The target is a carboxymuconolactone decarboxylase family protein from Micrococcales.

Target sequence: MARIDMRKTHRLGMAAVLGLEGYSRTHLPKRLYELVKLRASHLNQCHYCINMHTTALSKDGETPERMAAVATGTLPHPLFDDRENAALILTDHLTRIDPATGISDDVWAQTARHFDETQLGNLVLGIATINVFNRVSIATRLEA

Starting sequence of the 63-residue minibinder: HLSPMQRFVAATALFVGLAESGRLTPEQYAALRRTHEEIIAATEDPSNKDLVRQVRDLFFGDQ

A model of the two together, with the target as the first chain:
Amino acid sequence: MARIDMRKTHRLGMAAVLGLEGYSRTHLPKRLYELVKLRASHLNQCHYCINMHTTALSKDGETPERMAAVATGTLPHPLFDDRENAALILTDHLTRIDPATGISDDVWAQTARHFDETQLGNLVLGIATINVFNRVSIATRLEA
Amino acid sequence: HLSPMQRFVAATALFVGLAESGRLTPEQYAALRRTHEEIIAATEDPSNKDLVRQVRDLFFGDQ
């Protein structure tokens, strides 16, 4: 049972978060964004979110092997192309931010080899968006 | 000309702003409700359609 039913008690705020999700869906390739969401959800151990994004990726034909690699794999991973690995590596760094360095110039440059400035901004915003959902779900103990 | 999902983002942002400012008139409420229903009908992707429905239900109660 959730600590707070945020969708009933904070409807406008949750709607704003859902709007941000909609923005990210229109500005990122669907499969790539679902991989990012699944990776962040595993890093945060958001079980509700893991279940939801695993289901979505399965329905879109994602393989169990690639989903397992997202869950526990060391990056870069041979099951992912260079763009996918770059996005997932940025997801790691932006989900578990090192307070001493933030996002280092090296991590940024690595990502920028595969995404132009507009795409990078969309990716940052998408990673931030899933982290919002993860944290709300974790804080309120939302169940799958 | 905006895609259904771009329309969704704009309509949702407008609703939140009007509601938070206390300036949401009955006419605006009805228009925004209708806009979200039109977006649902125009959206082909099931996952995107579900996202718009979630916001519709948050703003307007069940539909």

The site on the target is helical. Small residues (Ala15, Ala16, Gly19, Gly22) lie among the larger hydrophobic Leu12, Met14, Leu18 and Tyr23, while Arg7, Arg11, Glu21, Arg25, Thr26 and Lys30 offer polar partners. The binder meets this surface with its first and third helices and a loop.

Every structure and binding verdict here comes from computation, not experiment. Each step makes a mutation in the template, meaning the best design so far, and is judged against it.

Binder Gln6, in the first helix, only grazes the target's Thr26. Does Q6E help or hurt binding?

Prediction: Neither. Glutamate grazes Thr26 too, and its charge probably sits too far out to matter. The template stays.

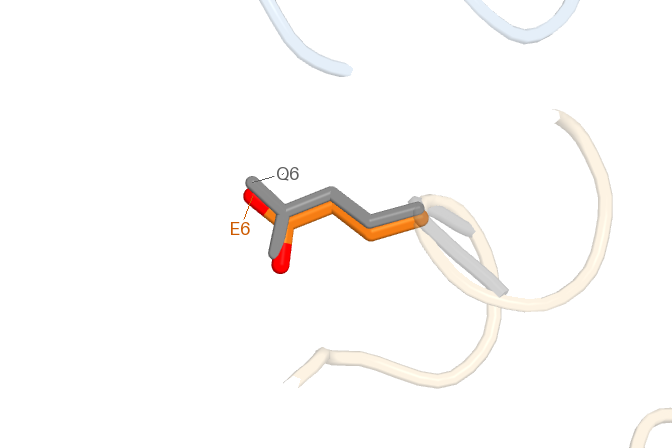
Q6E, with no target residue near enough to draw; close-ups show the old side chain in gray, the new in orange and target residues in blue. Here and below, any dashes link polar atoms that lie close in one sampled model; the text goes by what most predictions agree on, which may be fewer bonds.

Binder Leu58, in the third helix, rests against the target's Arg7, Arg11, Met14 and Ala15. Would L58Y make the complex more or less stable?

Prediction: Far less stable. The variant has no reliably modelled binding position. A tyrosine ring may be too bulky for the space leucine fills.

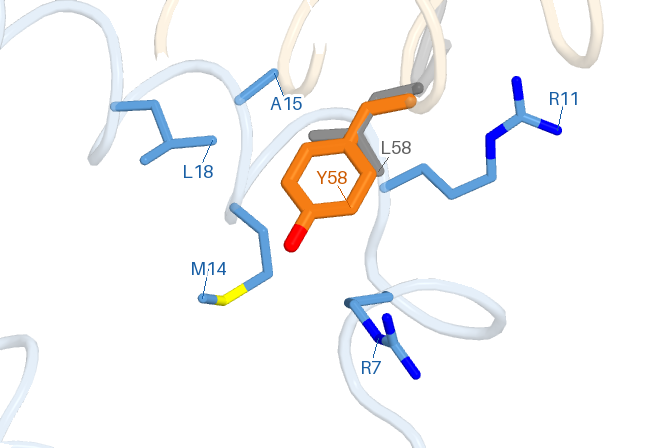
L58Y with target residues Arg7, Arg11, Met14, Ala15 and Leu18.

Binder Leu51, also in the third helix, lies against the target's Leu18, Glu21 and Arg25. How does binding fare with L51R?

Prediction: Severely impaired. No dependable arrangement of the complex emerges. Arginine plausibly spoils a hydrophobic contact while bringing positive charge near Arg25.

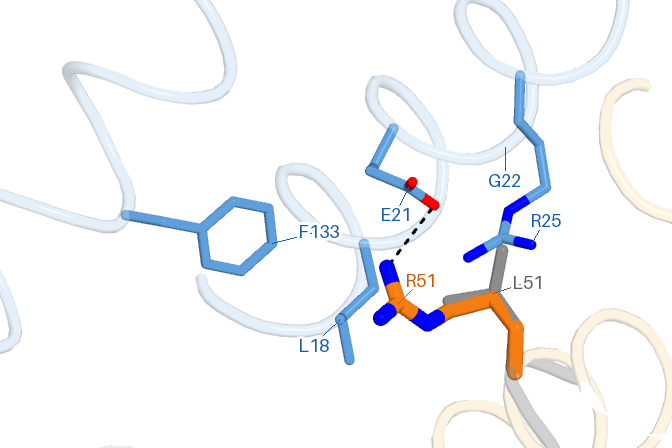
L51R with target residues Leu18, Glu21, Gly22, Arg25 and Phe133.

Back at binder Gln6, which skims the target's Thr26, does Q6T compromise binding relative to the template?

Prediction: No, it roughly matches it. Threonine makes the same faint contact, again suggesting a tolerant position. Gln6 stays.

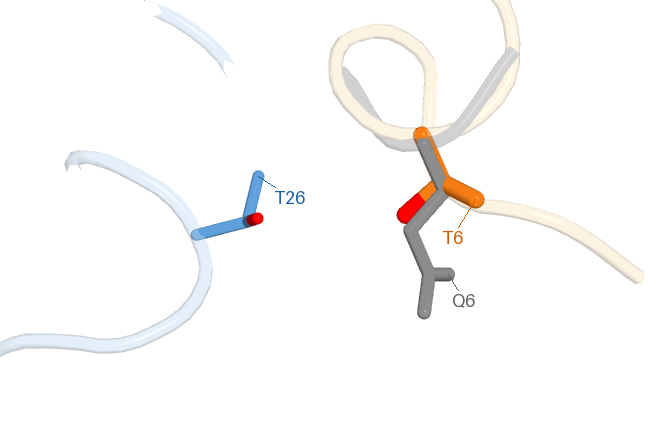
Q6T beside the target's Thr26.

Binder Val55, in the third helix, packs against the target's Leu18. Does V55A help or hurt?

Prediction: It hurts. Alanine hardly reaches Leu18. Binder Leu58 picks up contact with that leucine, while binder Phe8 loses its contact with target Gly19. The smaller side chain probably leaves a gap that these shifts cannot make up for.

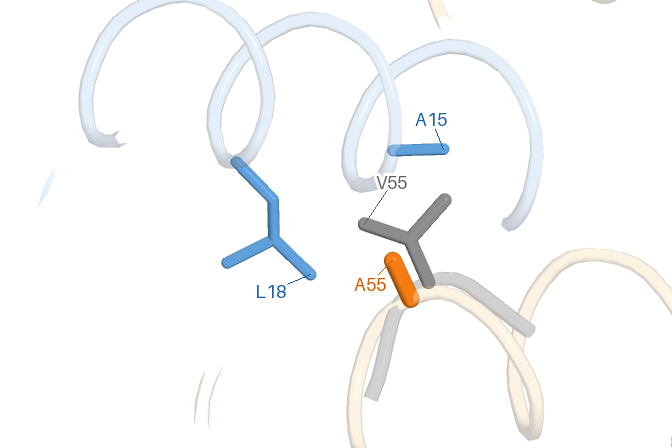
V55A with target residues Ala15 and Leu18.

Binder Ser47, early in the third helix, hydrogen-bonds to the target's Arg25, partly through backbone. With S47E, would the complex be more or less stable?

Prediction: About equally stable. Glutamate keeps the backbone bond and trades the other for a salt bridge to target Lys30, but it also approaches the like-charged target Glu34. Gains and losses seem to cancel, and Ser47 stays.

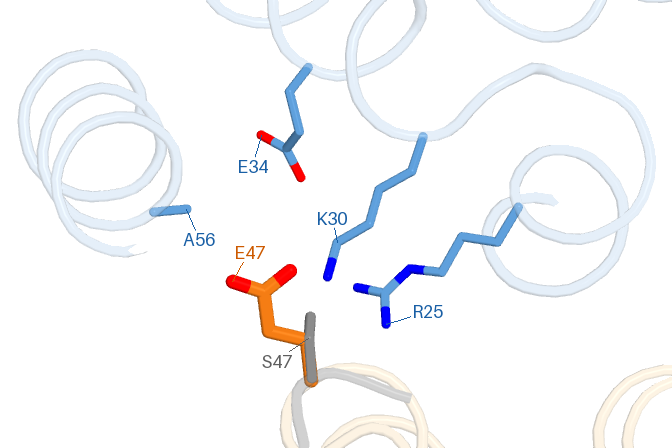
S47E with target residues Arg25, Lys30, Glu34 and Ala56.

The next binder residue, Asn48, also hydrogen-bonds to target Arg25. What is the binding outcome of N48W?

Prediction: Impaired binding. The binder can no longer be placed with confidence. Tryptophan is much larger and lacks asparagine's hydrogen-bond-accepting oxygen, so it likely forfeits the link to Arg25.

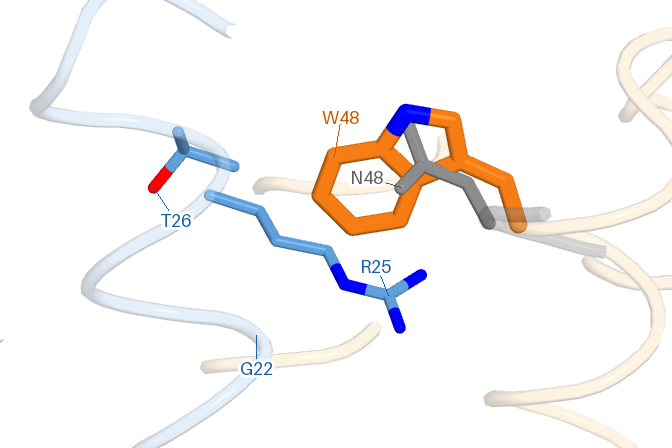
N48W with target residues Gly22, Arg25 and Thr26.

Binder Val16, in the first helix, lightly brushes the target's Leu12 and Ala16. Does V16M compromise binding?

Prediction: Yes, it does. Methionine settles against Ala16, but binder Ala19 loses its packing with Leu12. The longer side chain may gain its contact by pushing a neighbour away from the target.

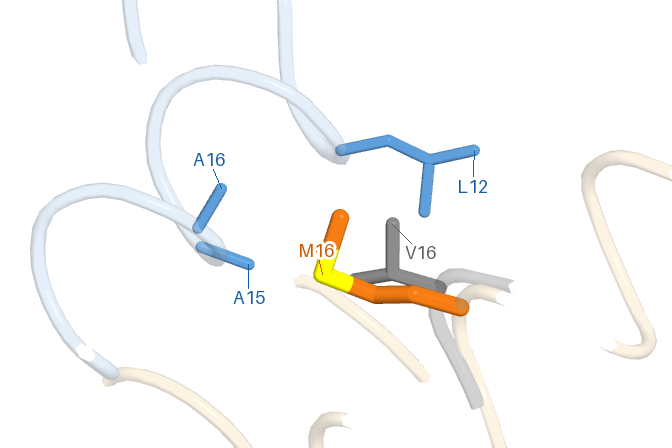
V16M with target residues Leu12, Ala15 and Ala16.

Binder Val9, in the first helix, sits against the target's Gly22 and Tyr23. Does V9F help or hurt?

Prediction: It hurts. How this variant docks is uncertain. The helices probably approach too closely at the glycine to admit a phenyl ring from this position.

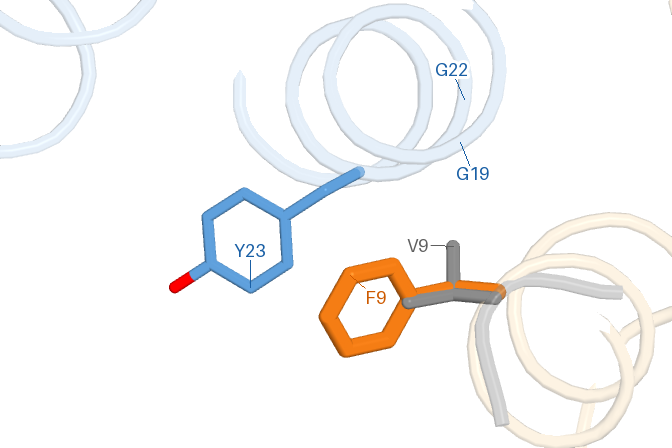
V9F with target residues Gly19, Gly22 and Tyr23.

Binder Asp45, in the loop before the third helix, forms a salt bridge with the target's Lys30. Would D45L leave the complex more or less stable?

Prediction: Much less stable. No trustworthy model of the complex results. Leucine cannot pair with lysine's charge, and a greasy side chain may also suit the loop poorly.

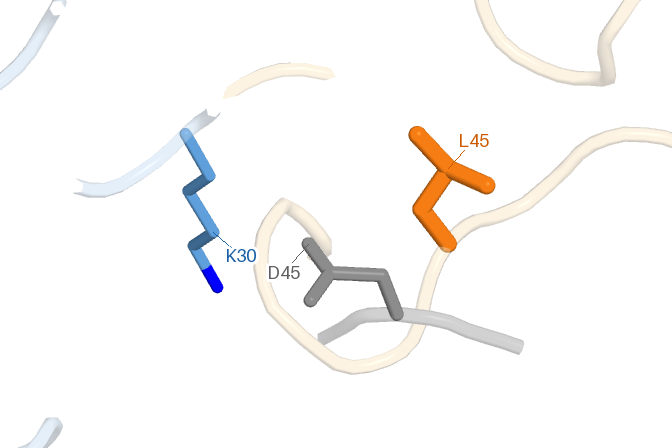
D45L laid onto the earlier design's pose, with the target's Lys30.

Binder Phe8, in the first helix, covers the target's Leu18, Gly19 and Gly22. How does binding respond to F8L?

Prediction: It is impaired. The binder's placement becomes unclear. Glycines leave a flat patch on a helix, which a flat ring probably covers better than branched leucine does.

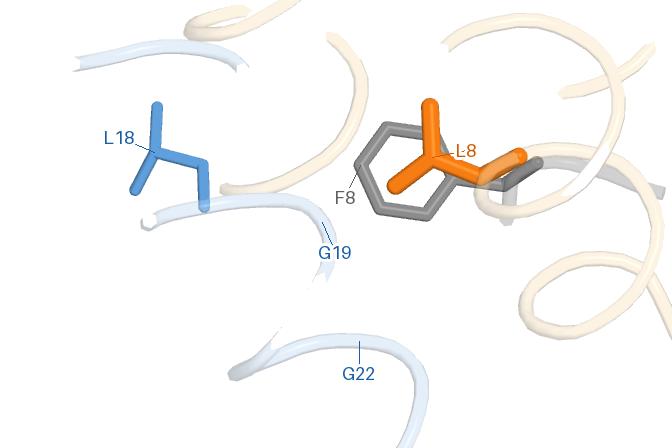
F8L with target residues Leu18, Gly19 and Gly22.

Returning to binder Leu51, which contacts the target's Leu18, Glu21 and Arg25, does L51M compromise binding?

Prediction: Yes. Methionine keeps those partners and adds target Gly22, so the contacts alone do not explain the loss. Taken with L51R, this suggests that compact leucine fits better than longer, more flexible side chains.

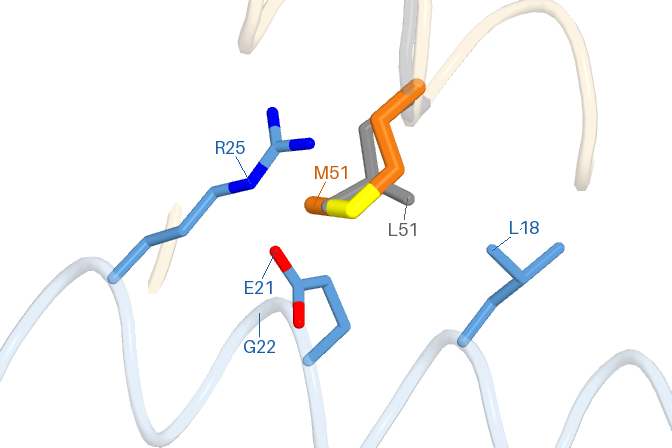
L51M with target residues Leu18, Glu21, Gly22 and Arg25.

Binder Phe59, late in the third helix, leans on the target's Leu12 and Ala15. Does F59V help or hurt?

Prediction: It helps, and F59V enters the template. Valine only just reaches the target's Arg11 and Ala15, so added contact at this position cannot be the reason. Perhaps the ring crowds the interface, and removing it lets the binder seat better.

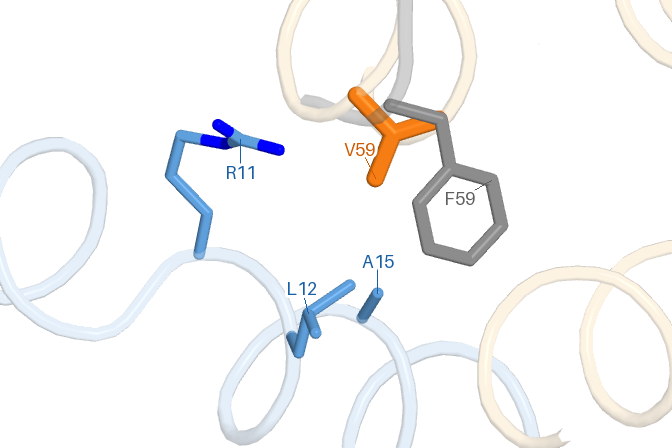
F59V with target residues Arg11, Leu12 and Ala15.

In this template, binder Phe8 still lies over the target's Leu18, Gly19 and Gly22. Would F8Y make the complex more or less stable?

Prediction: Less stable, so Phe8 stays. Tyrosine still covers the glycines, but a hydrogen bond to Leu18's backbone replaces the packing against that residue. Taking the hydroxyl out of water may cost more than the bond repays.

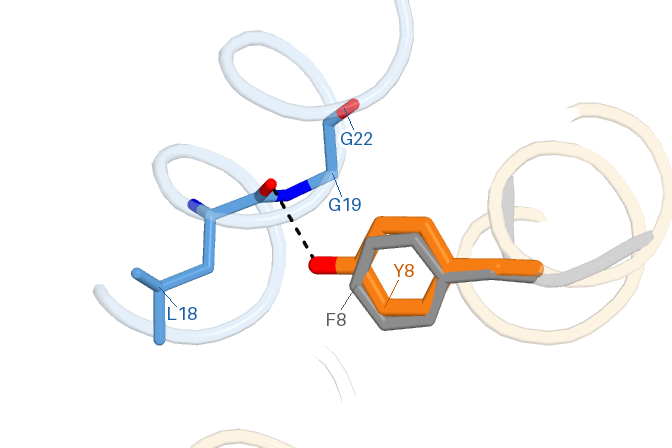
F8Y with target residues Leu18, Gly19 and Gly22.

Binder His36, in the second helix, has no consistent contact with the target. What does H36F do to binding?

Prediction: It improves it greatly, and H36F joins F59V in the template. Phenylalanine makes no lasting target contact either, so the effect appears indirect. It may pack better within the binder and steady the helices that do meet the target.

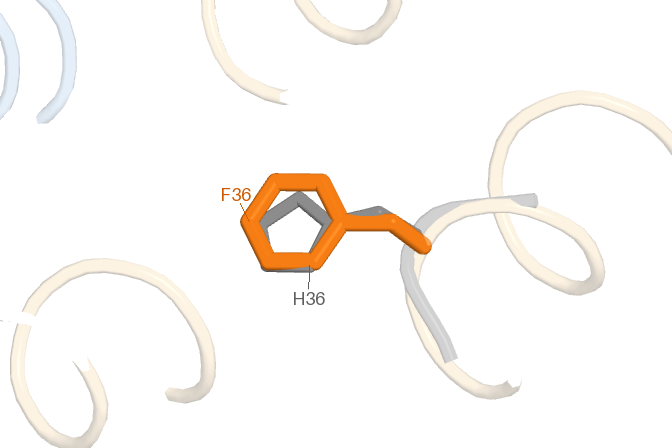
H36F, with no target residue near enough to draw.

Binder Asp45 still forms its salt bridge from the loop to target Lys30. Does D45N compromise binding relative to the template?

Prediction: Yes, and Asp45 stays. Asparagine is similar in size but neutral, and it scarcely meets Lys30. Together with D45L, this points to the negative charge as what matters.

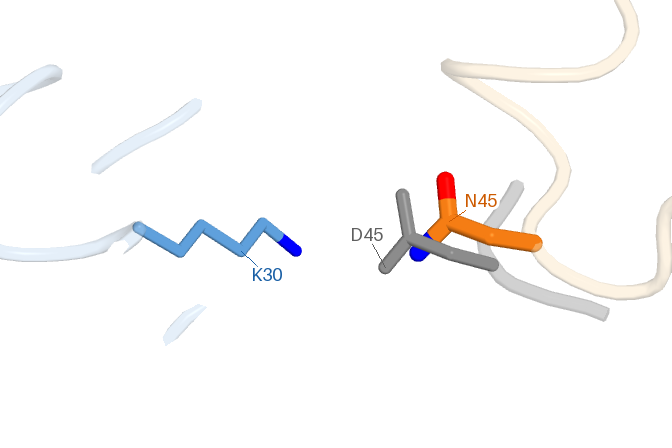
D45N beside the target's Lys30.

The best design overall is F59V+H36F, predicted to bind far better than the starting design.

Final sequence: HLSPMQRFVAATALFVGLAESGRLTPEQYAALRRTFEEIIAATEDPSNKDLVRQVRDLVFGDQ

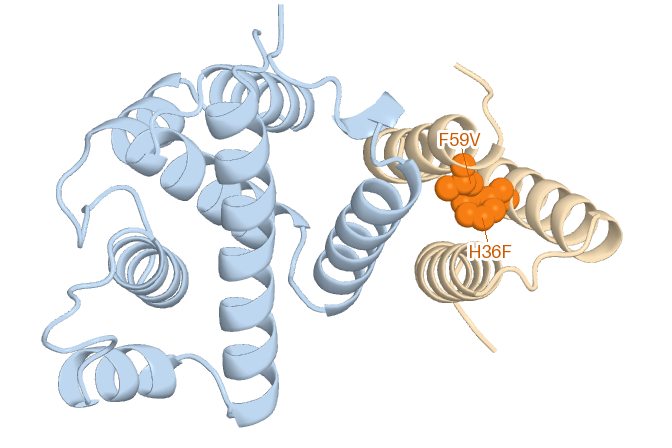
The final complex, with the target in pale blue, the binder in pale orange and the side chains changed by F59V+H36F as orange spheres.

What does this target want from a binder?

The predictions favor closely fitted nonpolar side chains along the target's helix. In the confidently modelled final interface, binder Phe8 covers target Gly22, and binder Val9 meets target Gly22 and Tyr23. Binder Leu51 and Val55 hold target Leu18, while binder Leu58 nestles among target Arg7, Arg11, Met14 and Ala15, with a backbone hydrogen bond to Arg11. Position 8 prefers a plain aromatic ring, and the others prefer their branched aliphatic residues to every replacement tried. Binder Met5, Thr12, Phe15, Ala19 and Glu20 add packing but are untested.

Around this patch, the predictions favor partners for the target's positive charges: an acid at binder position 45 for target Lys30, and a small hydrogen-bonding residue at 48 for target Arg25. Binder Gln54, also untested, bonds to target Arg7. Positions 6 and 47 tolerate the polar replacements tried. The predicted gains come from the smaller valine at 59 and from phenylalanine at 36, away from the interface.

The predictions argue against extra bulk at binder positions 9, 16, 48 and 58, long or positively charged side chains at 51, a smaller one at 55, and loss of charge at 45. A new contact does not by itself mean better predicted binding.